# A nanobody against a transcriptional regulator

Our starting design was a nanobody that sat against a transcriptional regulator using both its framework and its CDR loops.

Starting nanobody: QVQLVESGGGLVQAGGSLRLSCAASGFTYPIYAMAWYRQAPGKQRELVAAIGDDGSTWYADFVKGRFTISRGNAKNTVYLQMNSLSVEDTAVYYCATLERLRGGRYAVYWGQGTQVTVSS

Target, possibly one domain of the protein: MKNKAIEKAISIVGSQQLLAKRCGRSQPTVCDWLYGKNKVPVECVLRIVFATDGAVKAHEIRPDLPDLFPHPKGKSHAPDTQHTEVE

Predicted structure:
Amino acid sequence: MKNKAIEKAISIVGSQQLLAKRCGRSQPTVCDWLYGKNKVPVECVLRIVFATDGAVKAHEIRPDLPDLFPHPKGKSHAPDTQHTEVE
Amino acid sequence: QVQLVESGGGLVQAGGSLRLSCAASGFTYPIYAMAWYRQAPGKQRELVAAIGDDGSTWYADFVKGRFTISRGNAKNTVYLQMNSLSVEDTAVYYCATLERLRGGRYAVYWGQGTQVTVSS
Repeated sequence: MKNKAIEKAISIVGSQQLLAKRCGRSQPTVCDWLYGKNKVPVECVLRIVFATDGAVKAHEIRPDLPDLFPHPKGKSHAPDTQHTEVE
Repeated sequence: QVQLVESGGGLVQAGGSLRLSCAASGFTYPIYAMAWYRQAPGKQRELVAAIGDDGSTWYADFVKGRFTISRGNAKNTVYLQMNSLSVEDTAVYYCATLERLRGGRYAVYWGQGTQVTVSS
């Protein structure tokens, strides 16, 4: 049930509270991410990548958003000029 | 209608500099974040740099120290200052914006891209 990317991020940073501070969020918010109650907001994804010195990758945190956070070995086409909506 | 107009690409010699611009207009809600992506032919698109509405920035590992992302005074234009360019930086560069919608959702808009070509 735990989010593996967030569990790894907490382990690297040291605690849920420290990760929350690095993201400008509360510890309960990080707990919600850890247990899959909420998705990590787009604005926090890169903060987590930075906080872990790149050990946790953006595509691992939000694999549902490959256009914004492509997998390094994935394949993609040029972006569609139509907008998309995401959580 | 939301429009993203990219400019500033072109041909430059290795070691040179370019400044990319992206002007966003027509949004209904505040633009939360703006970013630059790049894609070389046959390669995966990759995030280059991003900037939030609070001024916080993020850069891909391959960029550190060479590129600087910034927003204009009105926060509807984003720039990418690219210094010390090399052939590996050759790609189409895309501007992306995140408009913060109601209900915790975002609209993601993409520009049509501007070509950056670095010659040796």

Every structure here, and every verdict on binding, came from computation rather than measurement.

The nanobody's CDR3 paired with a target strand, Y106 and V108 making backbone hydrogen bonds to the target's V86 and T84. Its CDR2 met the target helix bearing L46 and R47, and its framework lay against loops around target D67, L68 and P79.

## Step 1: G52L/S56L/V108A

In the nanobody, G52 had no steady partner, S56 grazed target R47, and V108 rested on target L68. Together, the substitutions were predicted to boost binding, and this became the working design. Both leucines met target R47, and L56 also reached F50, while A108 kept only its backbone bond. The added CDR2 packing probably outweighed that loss.

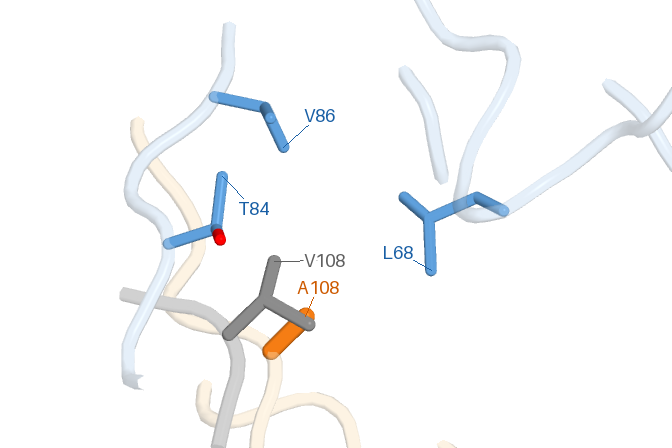
V108A near target L68, T84 and V86, with the old side chain gray, the new one orange and target residues blue. These views use one predicted model apiece and draw its polar contacts as dashes; some don't hold up in repeat predictions, and the text doesn't count them.

## Step 2: L98P/G104K/R105K

Binder L98 touched target V42, G104 brushed target E87, and R105 formed a salt bridge with target E85. Predicted binding was greatly reduced. P98 and K104 made similar contacts, but K105 lost the bridge. That loss, or proline constraining the backbone, may have been responsible.

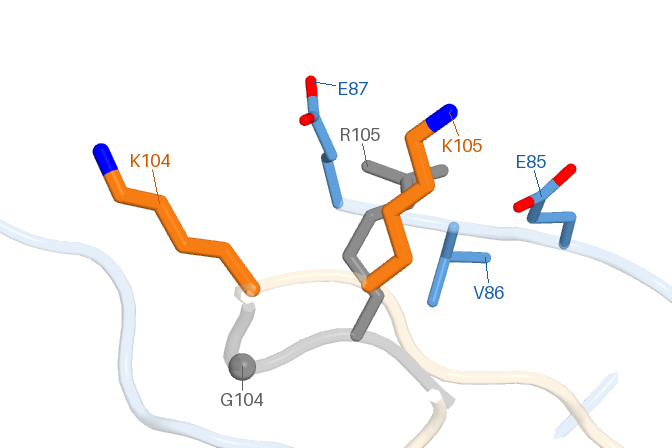
R105K and G104K beside target E85, V86 and E87.

## Step 3: R102G/A107S/A108V

Binder R102 had no lasting contact, A107 skimmed the target strand, and A108 held target T84 through its backbone. The variant ranked better and was carried forward. S107 hydrogen-bonded to target H83, V108 packed against target L68 and V86, and G102 stayed free. The new side-chain contacts plausibly reinforced the strand pairing.

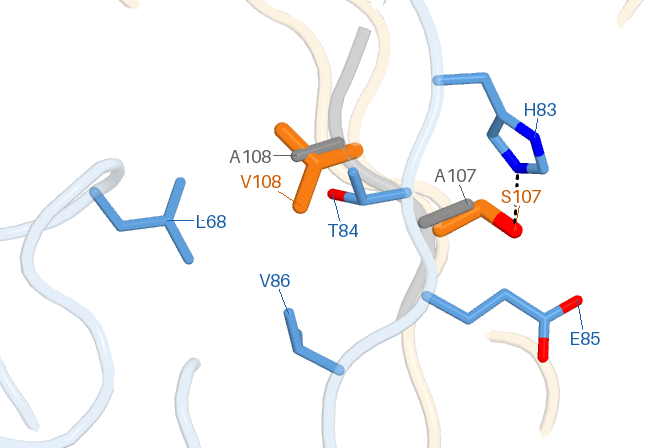
A108V and A107S with target L68 and H83 through V86.

## Step 4: R105E/Y106R

Here binder R105 only grazed target V86, while Y106 lay against target V42, E43 and V86 and hydrogen-bonded to E43. The pair was predicted to destabilize the complex severely. No reliable pose emerged, so contacts could not explain it, though glutamate may have suited this acidic region poorly.

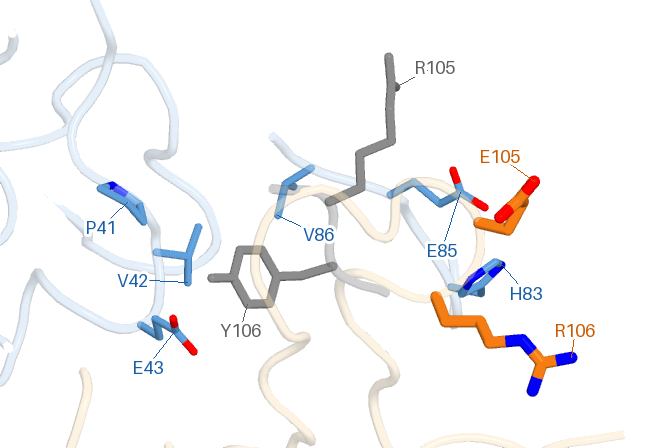
Y106R and R105E laid onto the earlier design's pose, near target V42, E43, E85 and V86.

## Step 5: W58Y/L98I

Binder W58 covered target L46 and V49, and L98 touched target V42. Predicted binding improved, giving us a new working design. Y58 kept both helix contacts, I98 merely brushed target L68, and a salt bridge appeared between binder D61 and target K57. Perhaps the smaller ring let the nanobody settle differently, but neither substitution was tested alone.

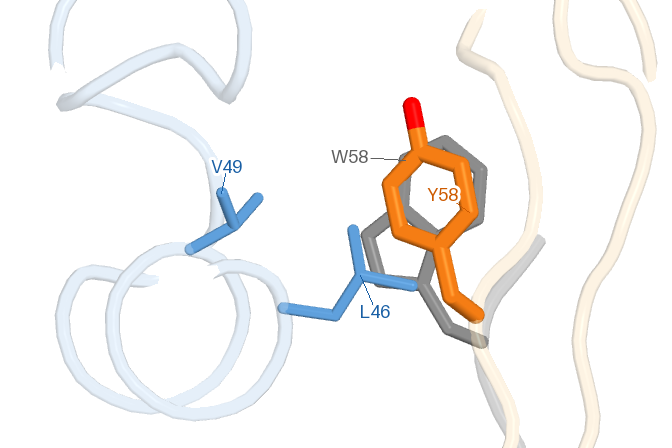
W58Y against target L46 and V49.

## Step 6: D54E/L101Y/V108T

Binder D54 formed a salt bridge with target R47, while L101 and V108 leaned on target E85 and L68, respectively. This variant was expected to be a much weaker binder. Yet those contacts all survived, and T108 added a hydrogen bond to target T84. The contacts left the drop unexplained.

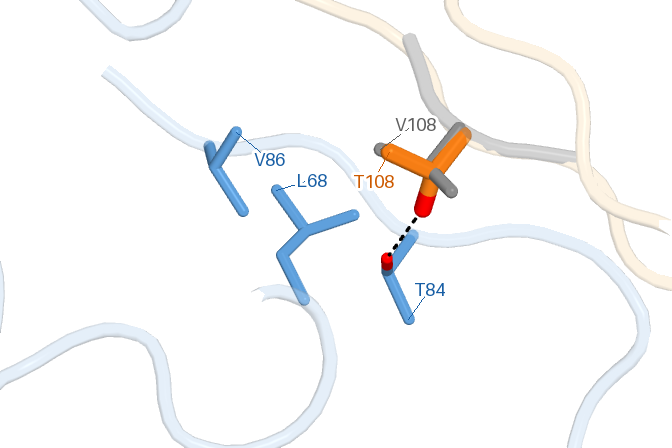
V108T among target L68, T84 and V86.

## Step 7: L52V/R100I/Y106Q

Binder L52 lay along target R47, while R100 and Y106 held target E43 by a salt bridge and a hydrogen bond. The result ranked far worse. V52 scarcely reached R47, I100 offered E43 only packing, and Q106 bonded to the backbone of target V42 instead. Depriving E43 of both polar partners was probably costly.

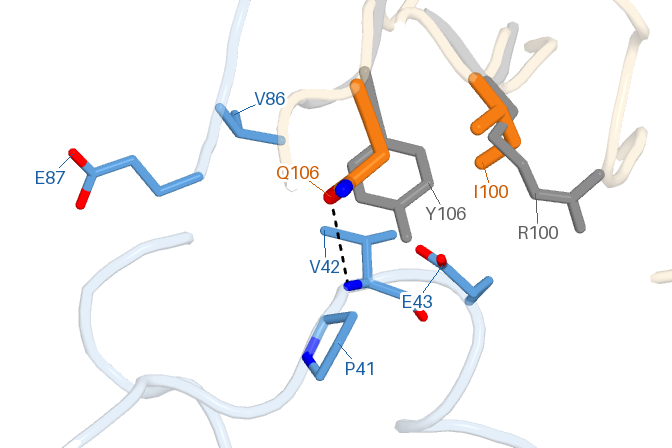
Y106Q and R100I around target V42, E43 and V86.

## Step 8: L52R/Y58N

Both binder residues rested on the target helix, L52 on R47 and Y58 on L46 and V49. The substitutions were predicted to diminish binding sharply, and the nanobody could not be placed with confidence. Arginine may have repelled target R47, and asparagine may have covered the hydrophobic patch poorly.

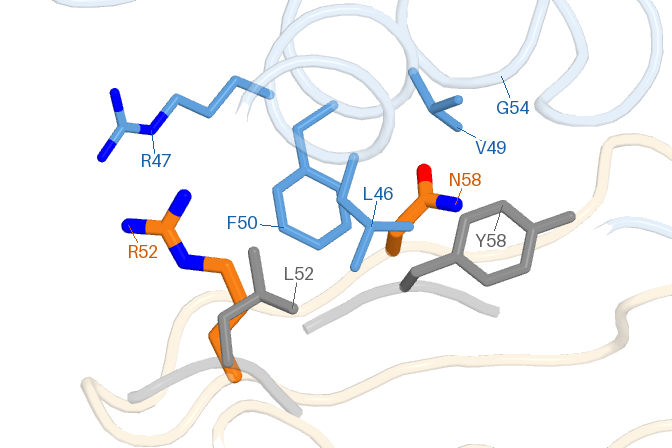
Y58N and L52R with target L46, R47, V49 and F50.

## Step 9: Y58K/Y106V

Binder Y58 covered target L46 and V49, and Y106 engaged target V42 and E43. Predicted binding fell steeply. K58 shifted to target F50, while V106 kept V42 and the backbone pairing but lost E43. Binder L47 also left target L46, suggesting that the hydrophobic patch was poorly covered.

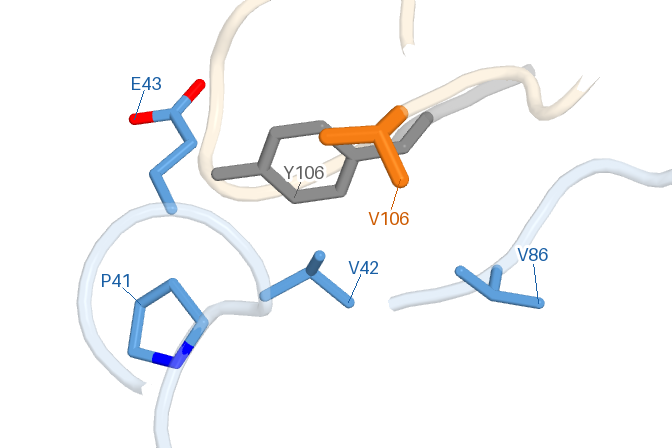
Y106V near target P41, V42, E43 and V86.

## Step 10: L56S/G102R/S107A

Binder L56 touched target F50, G102 had no steady partner, and S107 bonded to target H83. Restoring the starting residues was predicted to destabilize the complex greatly. The F50 packing and H83 bond vanished, as did binder D61's salt bridge, and R102 found no partner. Those losses likely added up.

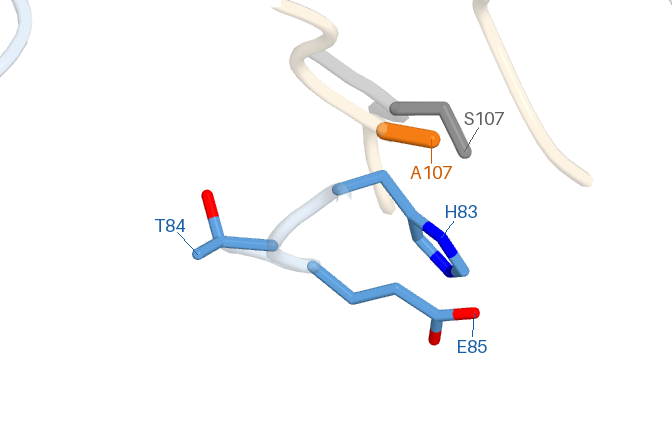
S107A beside target H83, T84 and E85.

## Step 11: Y32H/Y106I/S107N

Binder Y32 and Y106 both hydrogen-bonded to target E43, the former to its backbone, and S107 bonded to target H83. This combination ranked worse. N107 still bonded to H83, and H32 and I106 retained some packing, but both hydrogen bonds to E43 disappeared, which may explain the decline.

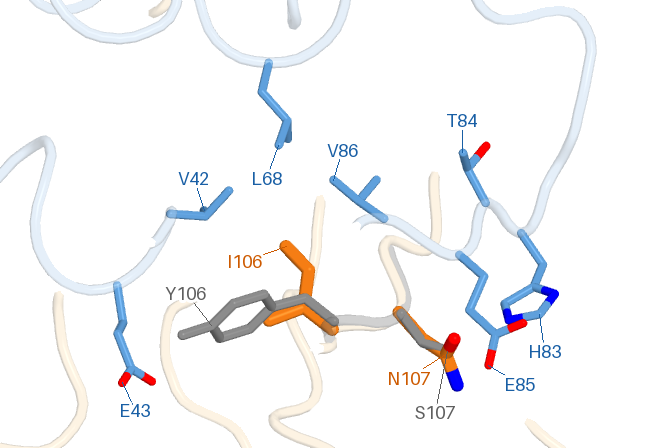
Y106I and S107N with target V42, E43, H83 and V86.

## Step 12: I98L/S107A/V108A

Binder I98 grazed target L68, V108 packed against it, and S107 bonded to target H83. Predicted binding was reduced. L98 regained target V42, but the alanines gave up their H83 bond and L68 packing. Backbone pairing persisted, so the side chains apparently mattered too.

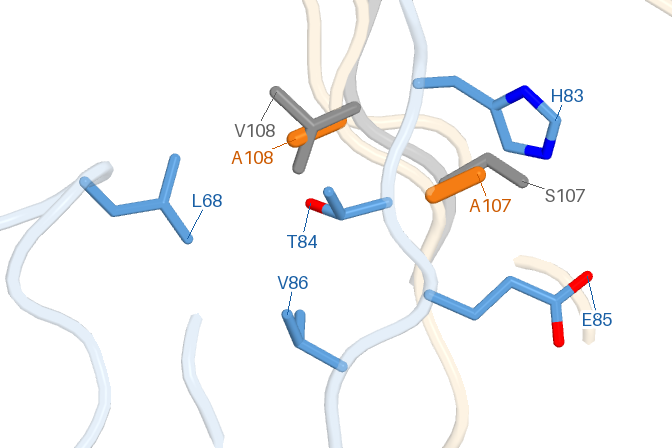
V108A and S107A near target L68 and H83 through V86.

## Step 13: L56I/Y58W/S107A

Binder L56 met target F50, Y58 met target L46 and V49, and S107 held target H83. The model expected a far weaker binder. W58 preserved the helix contacts, but I56 missed F50 and A107 lost the hydrogen bond. Isoleucine branches closer to the backbone than leucine, so shape may have counted alongside hydrophobicity.

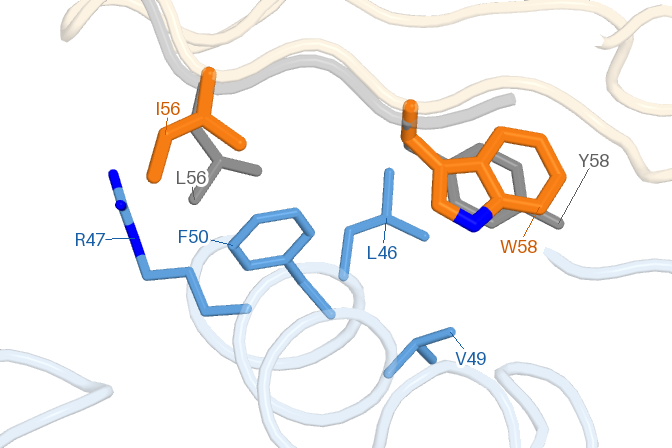
Y58W and L56I against target L46, R47, V49 and F50.

## Step 14: L56S/Y58W/S107A

The same binder positions changed, again from contacts with target F50, L46, V49 and H83. The variant ranked far worse. W58 stayed on the helix, but S56 only skimmed target R47 and A107 could not bond to H83. Binder D61 and W110 also lost target K57 and Q82, respectively, hinting at a wider loosening.

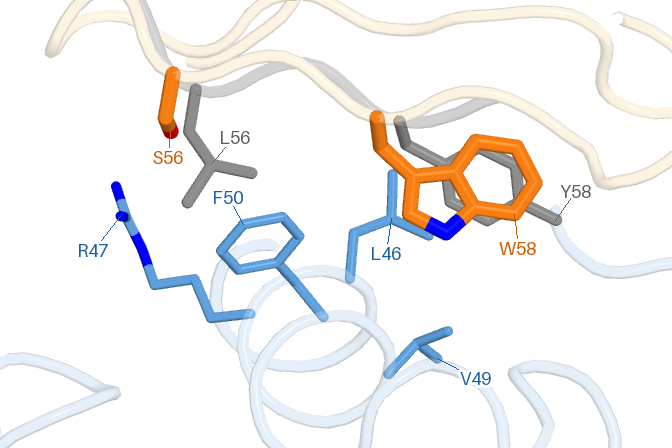
Y58W and L56S beside target L46, R47, V49 and F50.

## Step 15: L56A/Y58W

Binder L56 sat on target F50, and Y58 on target L46 and V49. The pair was predicted to diminish binding. W58 kept its partners, but A56 fell short of F50 and binder D61's salt bridge disappeared. The drop was milder than in the previous two steps, possibly because binder S107 remained, although position 56 differed too.

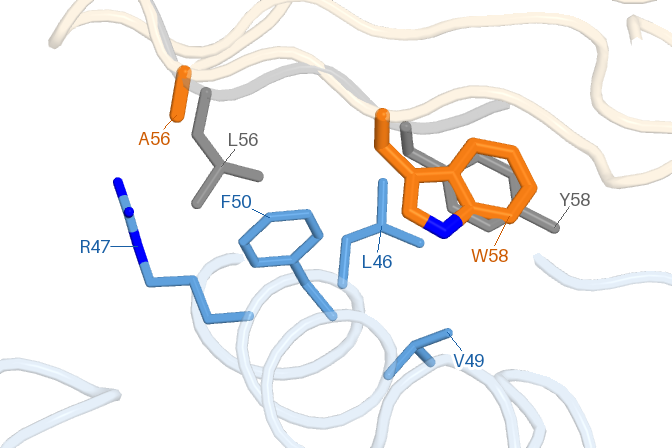
Y58W and L56A near target L46, R47, V49 and F50.

## Step 16: L101F/S107D

Binder L101 rested on target E85, and S107 bonded to target H83. Predicted binding was much reduced. F101 hardly reached E85, and D107 kept the H83 bond but brought a negative charge close to E85. Repulsion was a likely contributor, alongside the lost packing.

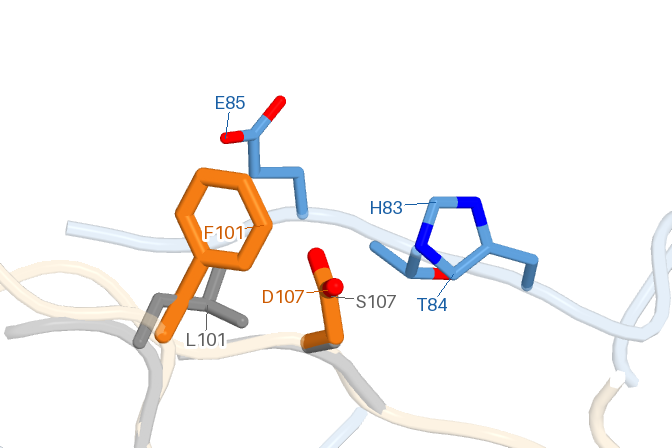
S107D and L101F with target H83, T84 and E85.

## The final design and what this target wants

The best design was the working design from step 5, carrying G52L/S56L/W58Y/L98I/R102G/A107S. It was expected to be a far stronger binder than the start, and its interface was modelled with confidence.

Final nanobody: QVQLVESGGGLVQAGGSLRLSCAASGFTYPIYAMAWYRQAPGKQRELVAAILDDGLTYYADFVKGRFTISRGNAKNTVYLQMNSLSVEDTAVYYCATIERLGGGRYSVYWGQGTQVTVSS

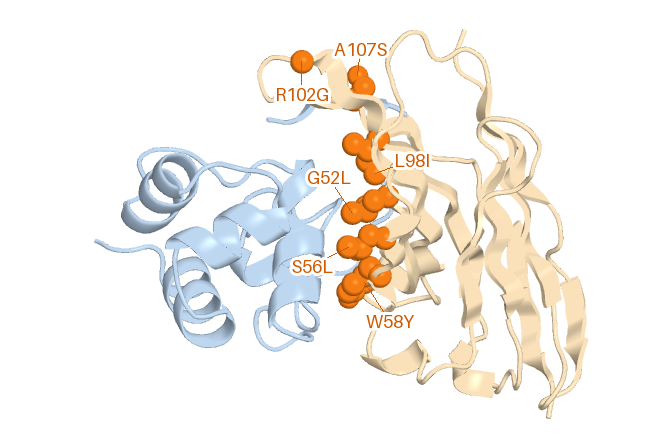
The final complex, with the target pale blue, the binder pale orange and side chains that differ from the start as orange spheres.

Because substitutions came in groups, the lessons for single positions are inferences. At the target helix, the predictions favored leucines at binder positions 52 and 56 against R47 and F50, and tyrosine at 58 over L46 and V49. Acidic binder residues completed that side, with D53 and D54 meeting target R47, and D61 meeting target K57.

Target E43 was best served by binder Y32, R100 and Y106. Along the target strand, the predictions favored backbone pairing supported by binder L101 and R105 at E85, a small, neutral hydrogen-bonding serine at 107 for H83, and valine at 108 reaching target L68.

The predictions disfavored variants that shortened or reshaped binder L56, removed the aromatic ring at 58 or 106, stripped target E43 of its polar partners, or put an acid at binder position 105 or 107, near target E85.